Reading the interface between a minibinder and a cyclophilin-like protein

The target is a cyclophilin-like domain-containing protein from Paenibacillus, possibly a single domain of it: MQITVQSNENTIVFELNNSRAVKDLINQLPIFIEVQNYSDNEKIFYPPQPLDTSDAPEATGSFGSLAYYAPWDDVVMLYGSFRPSPGSGLYELGHAISGSENIRNLTGTIKVSSGQ

The starting minibinder has 79 residues: ESEMEKTLRAIRELIEKYEKKKISPKLRKKLEKLKQALKDFEEAGGKYERLYAGLVENFKRFAWAGEQEDKEQAAAANN

Here is the predicted structure of the unmutated complex.
């Protein structure tokens, strides 16, 4: 199950897991939405509806991860590495299979769409 | 004073700072999430490593969001 994130010339493809959170995200696509920064290692966006993380694995903190920060209801595209502690509120949705080097360059309005 | 005690003090001070301010509804919602994470940790007696991890992550994210909003407000006041 894949999604594509696009901003002008920047394209990233993520392979997603089989969690309810991923199904909730896919059911809201396609969307055009503003990408924002968190710190110096995340690009984030706020899906129109929150995701159910009840069966989602803890975030890995790996470069190229697609994650979700449940307290803020934002999807996270990680372009740096860290080690989130269990219980942090960060959940893994998937990982980039192409274009992860472009995550840091995402700005403005992005298109998020499913490839099924 | 332990690192956890220093962090908890910083968290309480940050909450107090933004409780007093006029802040955006979006930032207010994030502040309420941080307050709830602190409440959950304190009610568990501070014994649960997972609750502490959640509190610390919430604290870091709110602190960043607050700094961004402060910078935006300062820039608007100078124009």
């Amino acid at each position: 199950m894949q999604i594509t994130v696009q901003s002008n010339e920047n394209t990233i493809v993520f392979e997603l897991n089989n969690s309810r959170a991923v199904k909730d995200l896919i059911n809201q696509l396609p969307i055009f939405i503003e990408v924002q920064n968190y710190s110096d290692n995340e690009k984030i966006f706020y899906p129109p509806q929150p995701l159910d993380t009840s069966d989602a694995p803890e975030a890995t903190g790996s470069f190229g991860s697609l994650a979700y920060y449940a307290p803020w209801d934002d999807v996270v595209m990680l372009y740096g590495s860290f080690r989130p502690s269990p219980g942090s509120g960060l959940y893994e949705l998937g990982h980039a299979i192409s274009g992860s080097e472009n995550i840091r360059n995402l700005t403005g309005t992005i298109k998020v769409s499913s490839g099924q | 004073e332990s690192e956890m005690e220093k962090t908890l003090r910083a968290i309480r001070e940050l909450i107090e700072k933004y409780e007093k301010k006029k802040i955006s509804p979006k930032l207010r919602k994030k502040l309420e999430k941080l307050k709830q994470a602190l409440k959950d940790f304190e009610e568990a007696g501070g014994k649960y490593e997972r609750l502490y991890a959640g509190l610390v992550e919430n604290f870091k994210r709110f602190a960043w969001a607050g700094e961004q909003e402060d910078k935006e407000q300062a820039a608007a006041a100078n124009n």

Every structure and outcome here is a computational prediction, and none comes from an experiment.

The target's site combines strand residues, including Asn37, Tyr38, Glu42, Tyr69 and Leu90, with loops carrying Tyr46, Glu58, Pro71, Trp72 and Ser85 through Ser88. The starting binder lays its third helix across this surface, while its second helix reaches target Tyr46, Pro71 and Trp72. Each design below is made from, and compared with, the current lead, meaning the best design so far.

Problem. Binder Lys30, in the second helix, hydrogen-bonds to target Tyr46 and rests against Trp72. What does p.Lys30Pro do?

Solution. The design scores below the starting binder, and the model cannot place it reliably on the target. Proline cannot reproduce lysine's hydrogen bond and tends to disrupt helices, so either effect could be responsible.

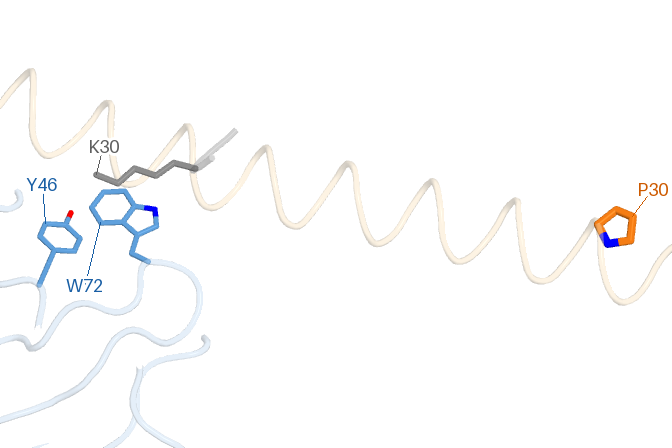
The p.Lys30Pro variant is overlaid on the earlier pose, with the old side chain gray, the new one orange, and target Tyr46 and Trp72 blue. Here and below, any dashes link polar atoms that lie close in one sampled model; the discussion ignores those that don't recur across predictions.

Problem. Binder Arg61, in the third helix, lies against target Tyr38, Tyr69 and Trp72 and forms a salt bridge with Glu42. How does p.Arg61Asp fare?

Solution. It is predicted to bind worse, and no dependable complex emerges. Aspartate is probably too short to cover the aromatic rings, and it brings a negative charge toward target Glu42.

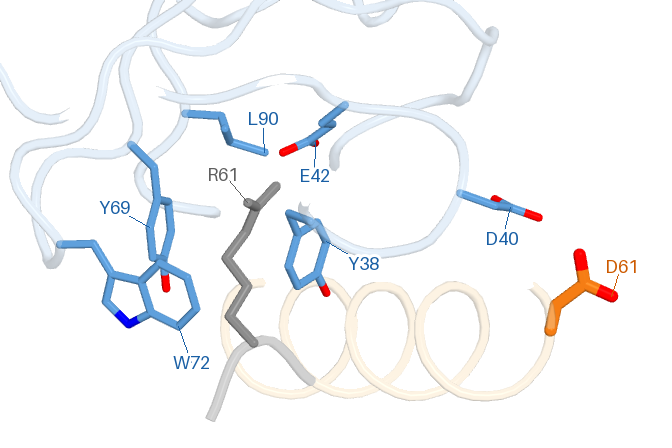
Laid onto the earlier pose, p.Arg61Asp appears with target Tyr38, Glu42, Tyr69 and Trp72.

Problem. What if p.Arg61Trp puts a large aromatic side chain among those same target rings?

Solution. This design underperforms in silico, with its placement uncertain. Tryptophan offers a broad surface, but it cannot replace the salt bridge to target Glu42, which may explain the loss.

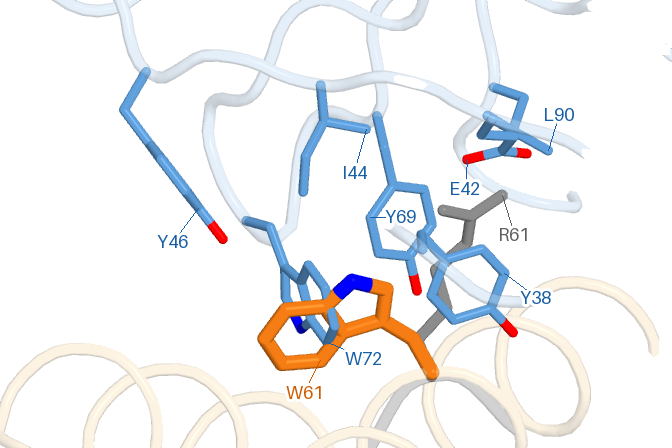
The p.Arg61Trp variant is superimposed on the earlier pose near target Tyr38, Glu42, Tyr69 and Trp72.

Problem. Tyrosine has a smaller ring and a hydroxyl that can donate a hydrogen bond. How does p.Arg61Tyr compare with arginine beside target Glu42?

Solution. By the model, it is less likely to bind. There is no trustworthy pose to inspect, but a neutral hydroxyl is plausibly a poor stand-in for arginine's charged tip.

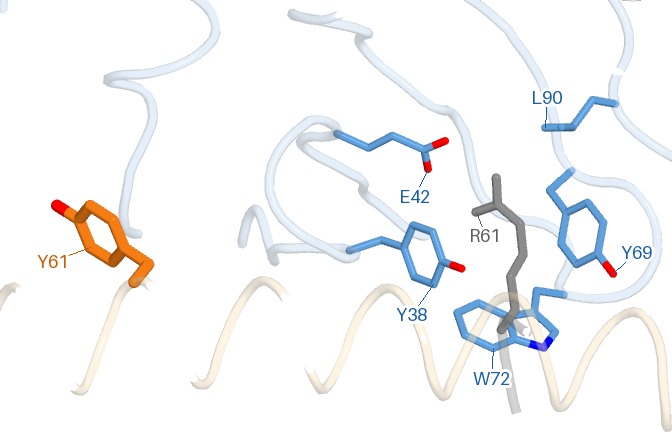
Target Tyr38, Glu42, Tyr69 and Trp72 frame p.Arg61Tyr, set onto the earlier pose.

Problem. Return to binder Lys30 and its target partners, Tyr46 and Trp72. What follows from p.Lys30Val?

Solution. Predicted binding is worse, and the binder's position is unresolved. Like proline, valine lacks lysine's reach and amino group and suits a helix less well, so the same explanations remain open.

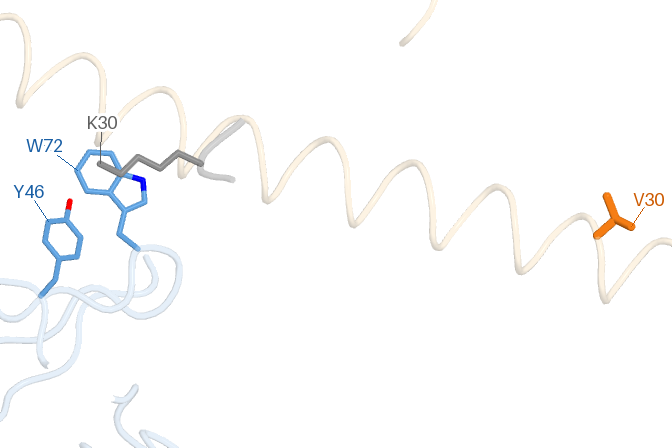
The p.Lys30Val variant is placed on the earlier pose beside target Tyr46 and Trp72.

Problem. Glutamate reaches one carbon farther than aspartate. What happens when p.Arg61Glu replaces the binder's partner for target Glu42?

Solution. The design scores below the current lead and yields no reliable arrangement. The added length presumably does nothing to relieve the meeting of like charges.

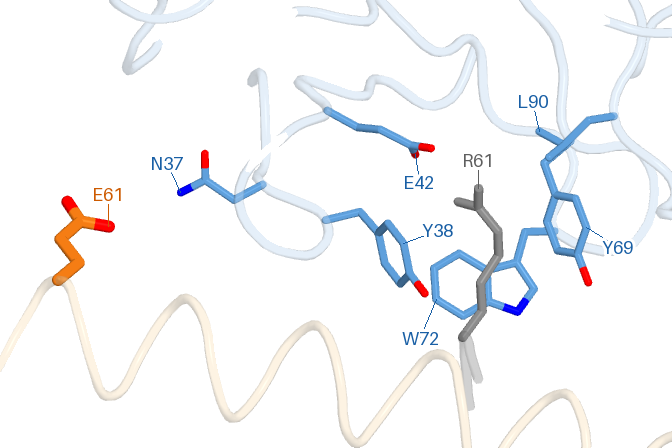
An overlay on the earlier pose shows p.Arg61Glu with target Tyr38, Glu42, Tyr69 and Trp72.

Problem. Methionine is long, flexible and uncharged. How does p.Arg61Met do between the target's aromatic rings and Glu42?

Solution. It too underperforms in silico, without a convincing pose, so the starting binder remains the current lead. Taken together, these substitutions suggest that the site favors arginine's combination of reach, a flat packing surface and positive charge.

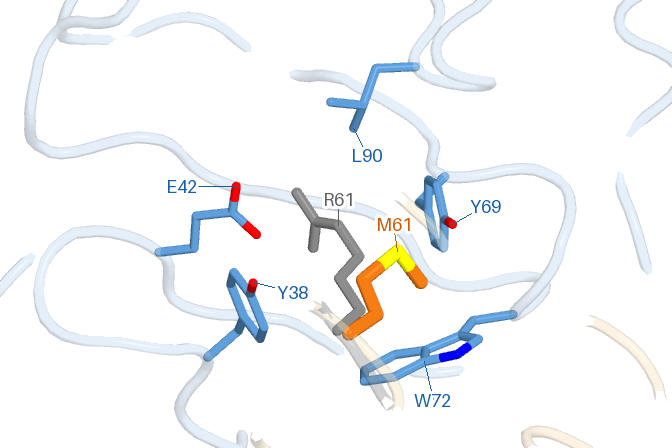
The p.Arg61Met variant is mapped onto the earlier pose among target Tyr38, Glu42, Tyr69 and Trp72.

Problem. Binder Asn58, in the third helix, hydrogen-bonds through its backbone to target Tyr69. What is the effect of p.Asn58Met?

Solution. The design is predicted to bind better and becomes the current lead. Met58 keeps the backbone bond and adds contact with target Pro71, while binder Trp64 gains a hydrogen bond to the backbone of target Asn37. Methionine probably suits proline's nonpolar ring, and it also favors a helix more than asparagine does.

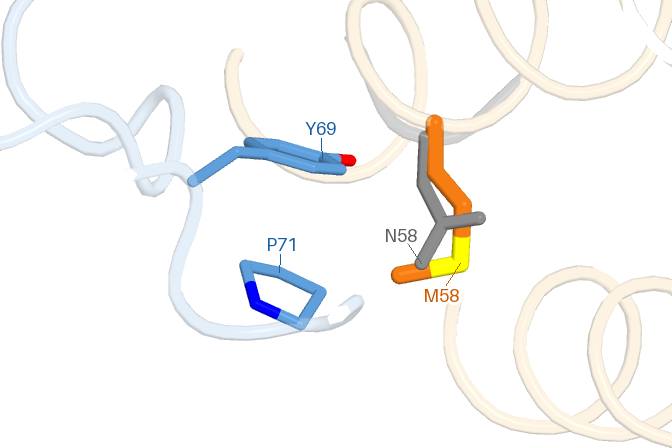
The p.Asn58Met substitution is shown with target Tyr69 and Pro71.

Problem. Binder Lys6, in the first helix, has no persistent contact with the target. What does p.Lys6Arg change?

Solution. It scores about level with the current lead and is not kept. Arg6 also stays clear of the target. The hydrogen bond from binder Trp64 to target Asn37 disappears, suggesting that it contributes little.

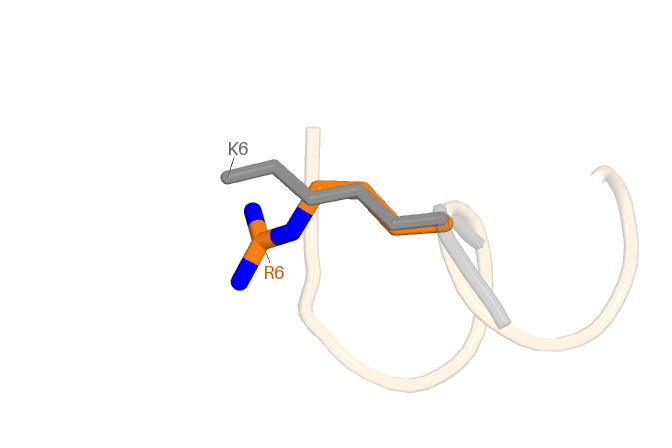
The p.Lys6Arg substitution is shown with no target residue near enough to draw.

Problem. In the current lead, binder Phe62 and Ala65 on the third helix only graze target Trp72. What comes of combining p.Phe62Arg and p.Ala65Leu?

Solution. The pair scores far below the current lead and is dropped, with no well-defined complex predicted. Arginine may remove useful nonpolar packing, or branched leucine may fit badly, but the two effects cannot be separated.

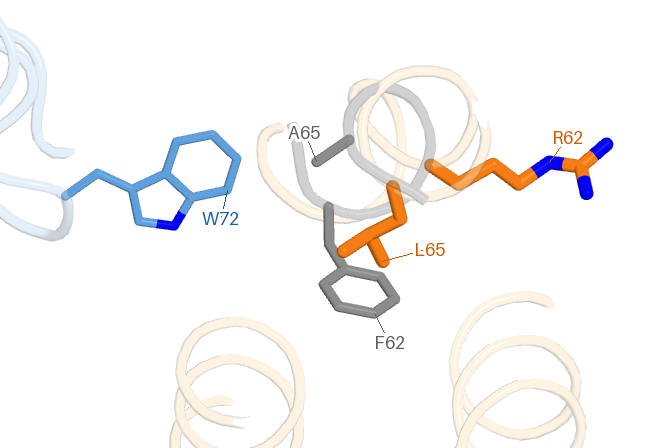
The p.Phe62Arg and p.Ala65Leu substitutions are overlaid on the earlier pose beside target Trp72.

Problem. Binder Tyr52 belongs to the third helix but makes no steady contact with the target. How does removing its hydroxyl with p.Tyr52Phe turn out?

Solution. The design outperforms the current lead in silico, so Phe52 is carried forward with Met58. The new residue does not engage the target either, and binder Trp64 loses its hydrogen bond to target Asn37. The contacts do not explain the gain, though better packing within the binder is one possibility.

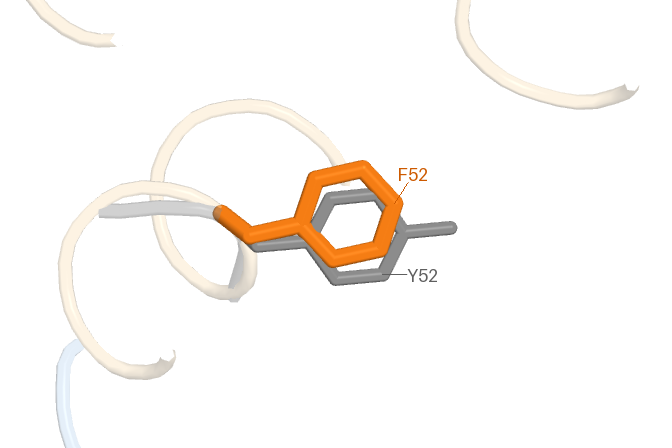
The p.Tyr52Phe substitution appears with no target residue in drawing range.

Problem. Binder Ala65 still just brushes target Trp72. What does p.Ala65Phe do?

Solution. This design is more likely to bind, by the model, and takes over as the current lead. Phe65 sits against target Tyr38 and Trp72. Binder Met58 now also meets target Trp72, and binder Arg61 reaches target Leu90. The added ring appears to fill space that alanine leaves empty, extending the packing across the aromatic patch.

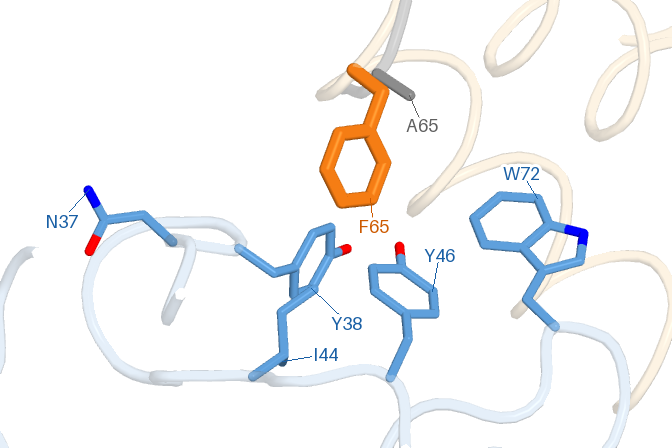
The p.Ala65Phe substitution is drawn with target Asn37, Tyr38, Ile44, Tyr46 and Trp72.

Problem. Neither binder Glu13, in the first helix, nor binder Tyr48, in a loop, keeps contact with the target. What results from p.Glu13Lys together with p.Tyr48Asp?

Solution. The design scores far above the current lead, and both substitutions are kept. Neither new residue touches the target consistently, so direct contacts offer no explanation. Changes in the binder's charge distribution or loop conformation might matter, and neither substitution can be credited alone.

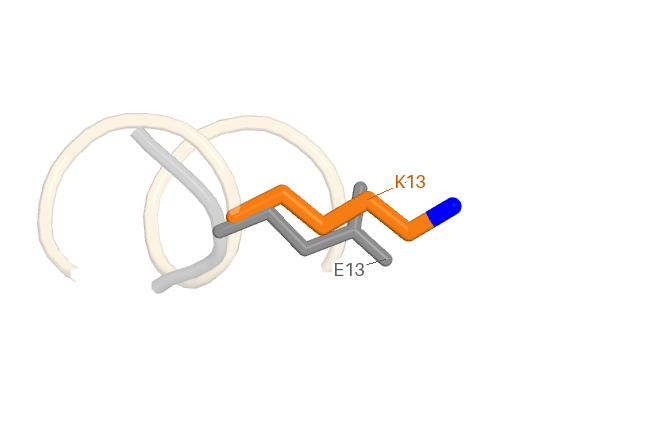
The p.Glu13Lys substitution is pictured with no target residue close enough to include.

Problem. Binder Lys30 retains its hydrogen bond to target Tyr46 and its contact with Trp72. How does p.Lys30Arg compare?

Solution. Predicted binding is essentially unchanged, and lysine stays. Arg30 makes the same contacts, while binder Ala53 picks up contact with target Ser85. Alongside proline and valine, this suggests that the position suits a long, positively charged hydrogen-bond donor.

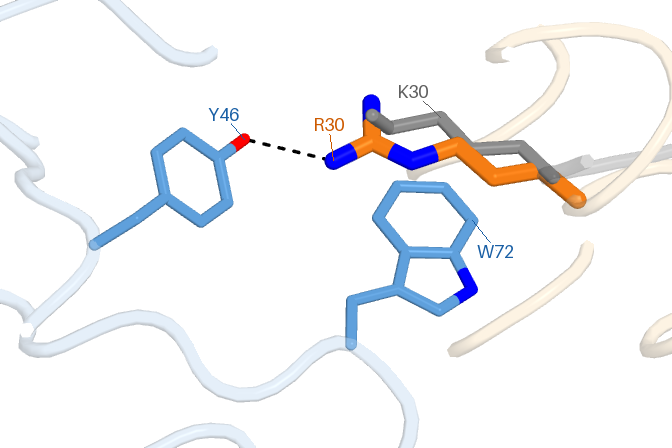
The p.Lys30Arg substitution is shown next to target Tyr46 and Trp72.

Problem. Binder Arg61 now contacts target Tyr38, Tyr69, Trp72 and Leu90 while pairing with Glu42. What does p.Arg61Trp do in this setting?

Solution. It is predicted to bind far worse, and arginine is retained. Trp61 hydrogen-bonds through its backbone to target Tyr38 and lies against Tyr38, Ile44, Tyr69, Trp72, Asp74 and Val76. However, the salt bridge is gone, binder Trp64 loses target Asn37, and binder Phe65 loses target Tyr38. Extensive packing apparently cannot make up for the missing charge and the disturbed neighbors.

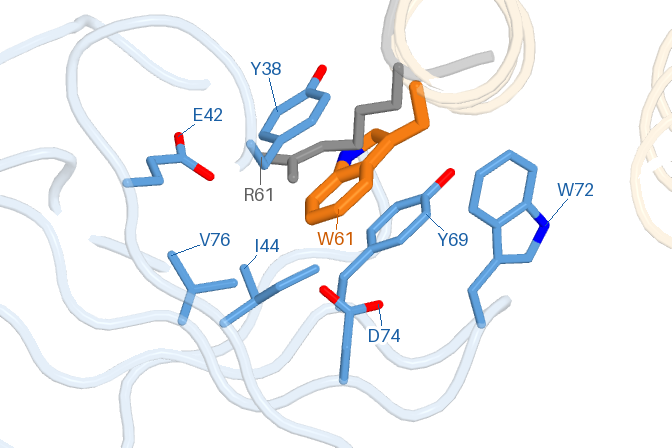
The p.Arg61Trp substitution appears among target Tyr38, Glu42, Ile44, Tyr69, Trp72, Asp74 and Val76.

Problem. Binder Glu57, in the third helix, rests against target Tyr69, Ser88 and Leu90. What happens with the nonpolar substitution p.Glu57Leu?

Solution. The design performs about the same in silico and is not adopted. Leu57 keeps contact with target Tyr69 and Ser88. Binder Arg61 gains a salt bridge to target Asp74 but leaves Leu90, and binder Met58 loses its backbone bond to target Tyr69. These changes may offset one another, and a negative charge at position 57 seems dispensable.

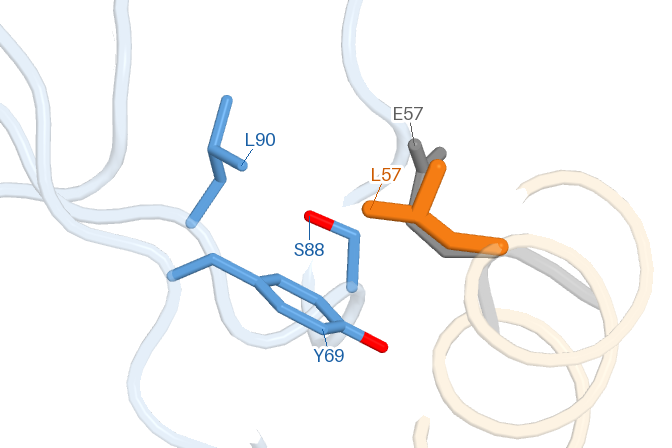
Target Tyr69, Ser88 and Leu90 are drawn around p.Glu57Leu.

Problem. Binder Lys33, in the second helix, hydrogen-bonds to the backbone of target Pro71, and binder Glu57 meets target Tyr69, Ser88 and Leu90. How do p.Lys33Arg and p.Glu57Asn fare together?

Solution. They score below the current lead, and neither is kept. Arg33 preserves the bond and adds contact with target Trp72. Asn57 touches target Ser88 and bonds to its backbone but no longer reaches Tyr69 or Leu90. Binder Met58 also loses its bond to target Tyr69, as it does without a net cost in the leucine design. Reduced packing at position 57 is a plausible cause, although neither substitution is tested alone.

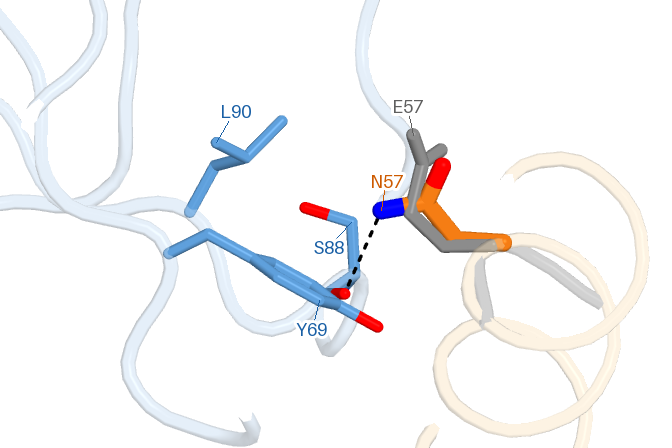
The p.Glu57Asn substitution is shown with target Tyr69, Ser88 and Leu90.

The best design overall carries p.Glu13Lys, p.Tyr48Asp, p.Tyr52Phe, p.Asn58Met and p.Ala65Phe. It scores far above the starting binder, and its interface is predicted with confidence.

Its sequence is: ESEMEKTLRAIRKLIEKYEKKKISPKLRKKLEKLKQALKDFEEAGGKDERLFAGLVEMFKRFAWFGEQEDKEQAAAANN

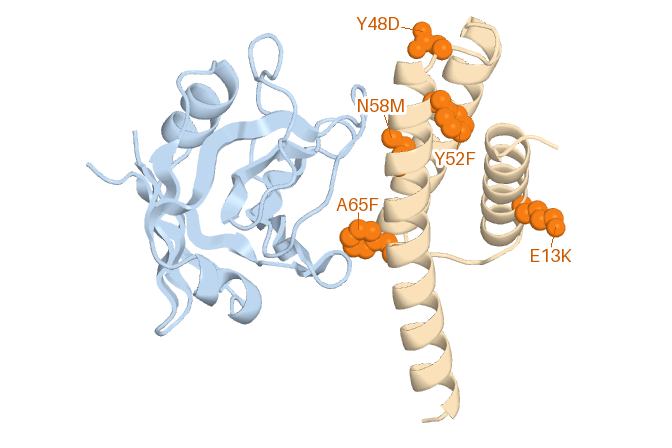
The whole final complex shows the target in pale blue and the binder in pale orange, with side chains that differ from the start as orange spheres.

Against this target, the predictions favor a helix that covers the aromatic patch of Tyr38, Tyr69 and Trp72 while offering a positive charge to Glu42. Binder Arg61 does both, and every acidic, aromatic or methionine replacement tried scores below it. Around it, the model prefers nonpolar bulk: binder Met58 against target Pro71 and Trp72, and binder Phe65 against target Tyr38 and Trp72. Binder Phe62 also meets target Trp72, and binder Trp64 covers target Asn37 through Ser39. Binder position 57 accepts glutamate or leucine, both of which reach target Tyr69.

On the second helix, the predictions favor lysine or arginine at position 30 to bond with target Tyr46, while binder Lys33 bonds to the backbone of target Pro71. Binder Arg50 pairs with target Glu58, and binder Ala53 and Gly54 lie close against target Gly87, although these three positions are untested. Away from the interface, the model favors binder Phe52 and the pair of Lys13 and Asp48, for reasons the contacts do not reveal. The predictions argue against replacing binder Arg61, putting proline or valine at position 30, or combining Arg62 with Leu65 or Arg33 with Asn57.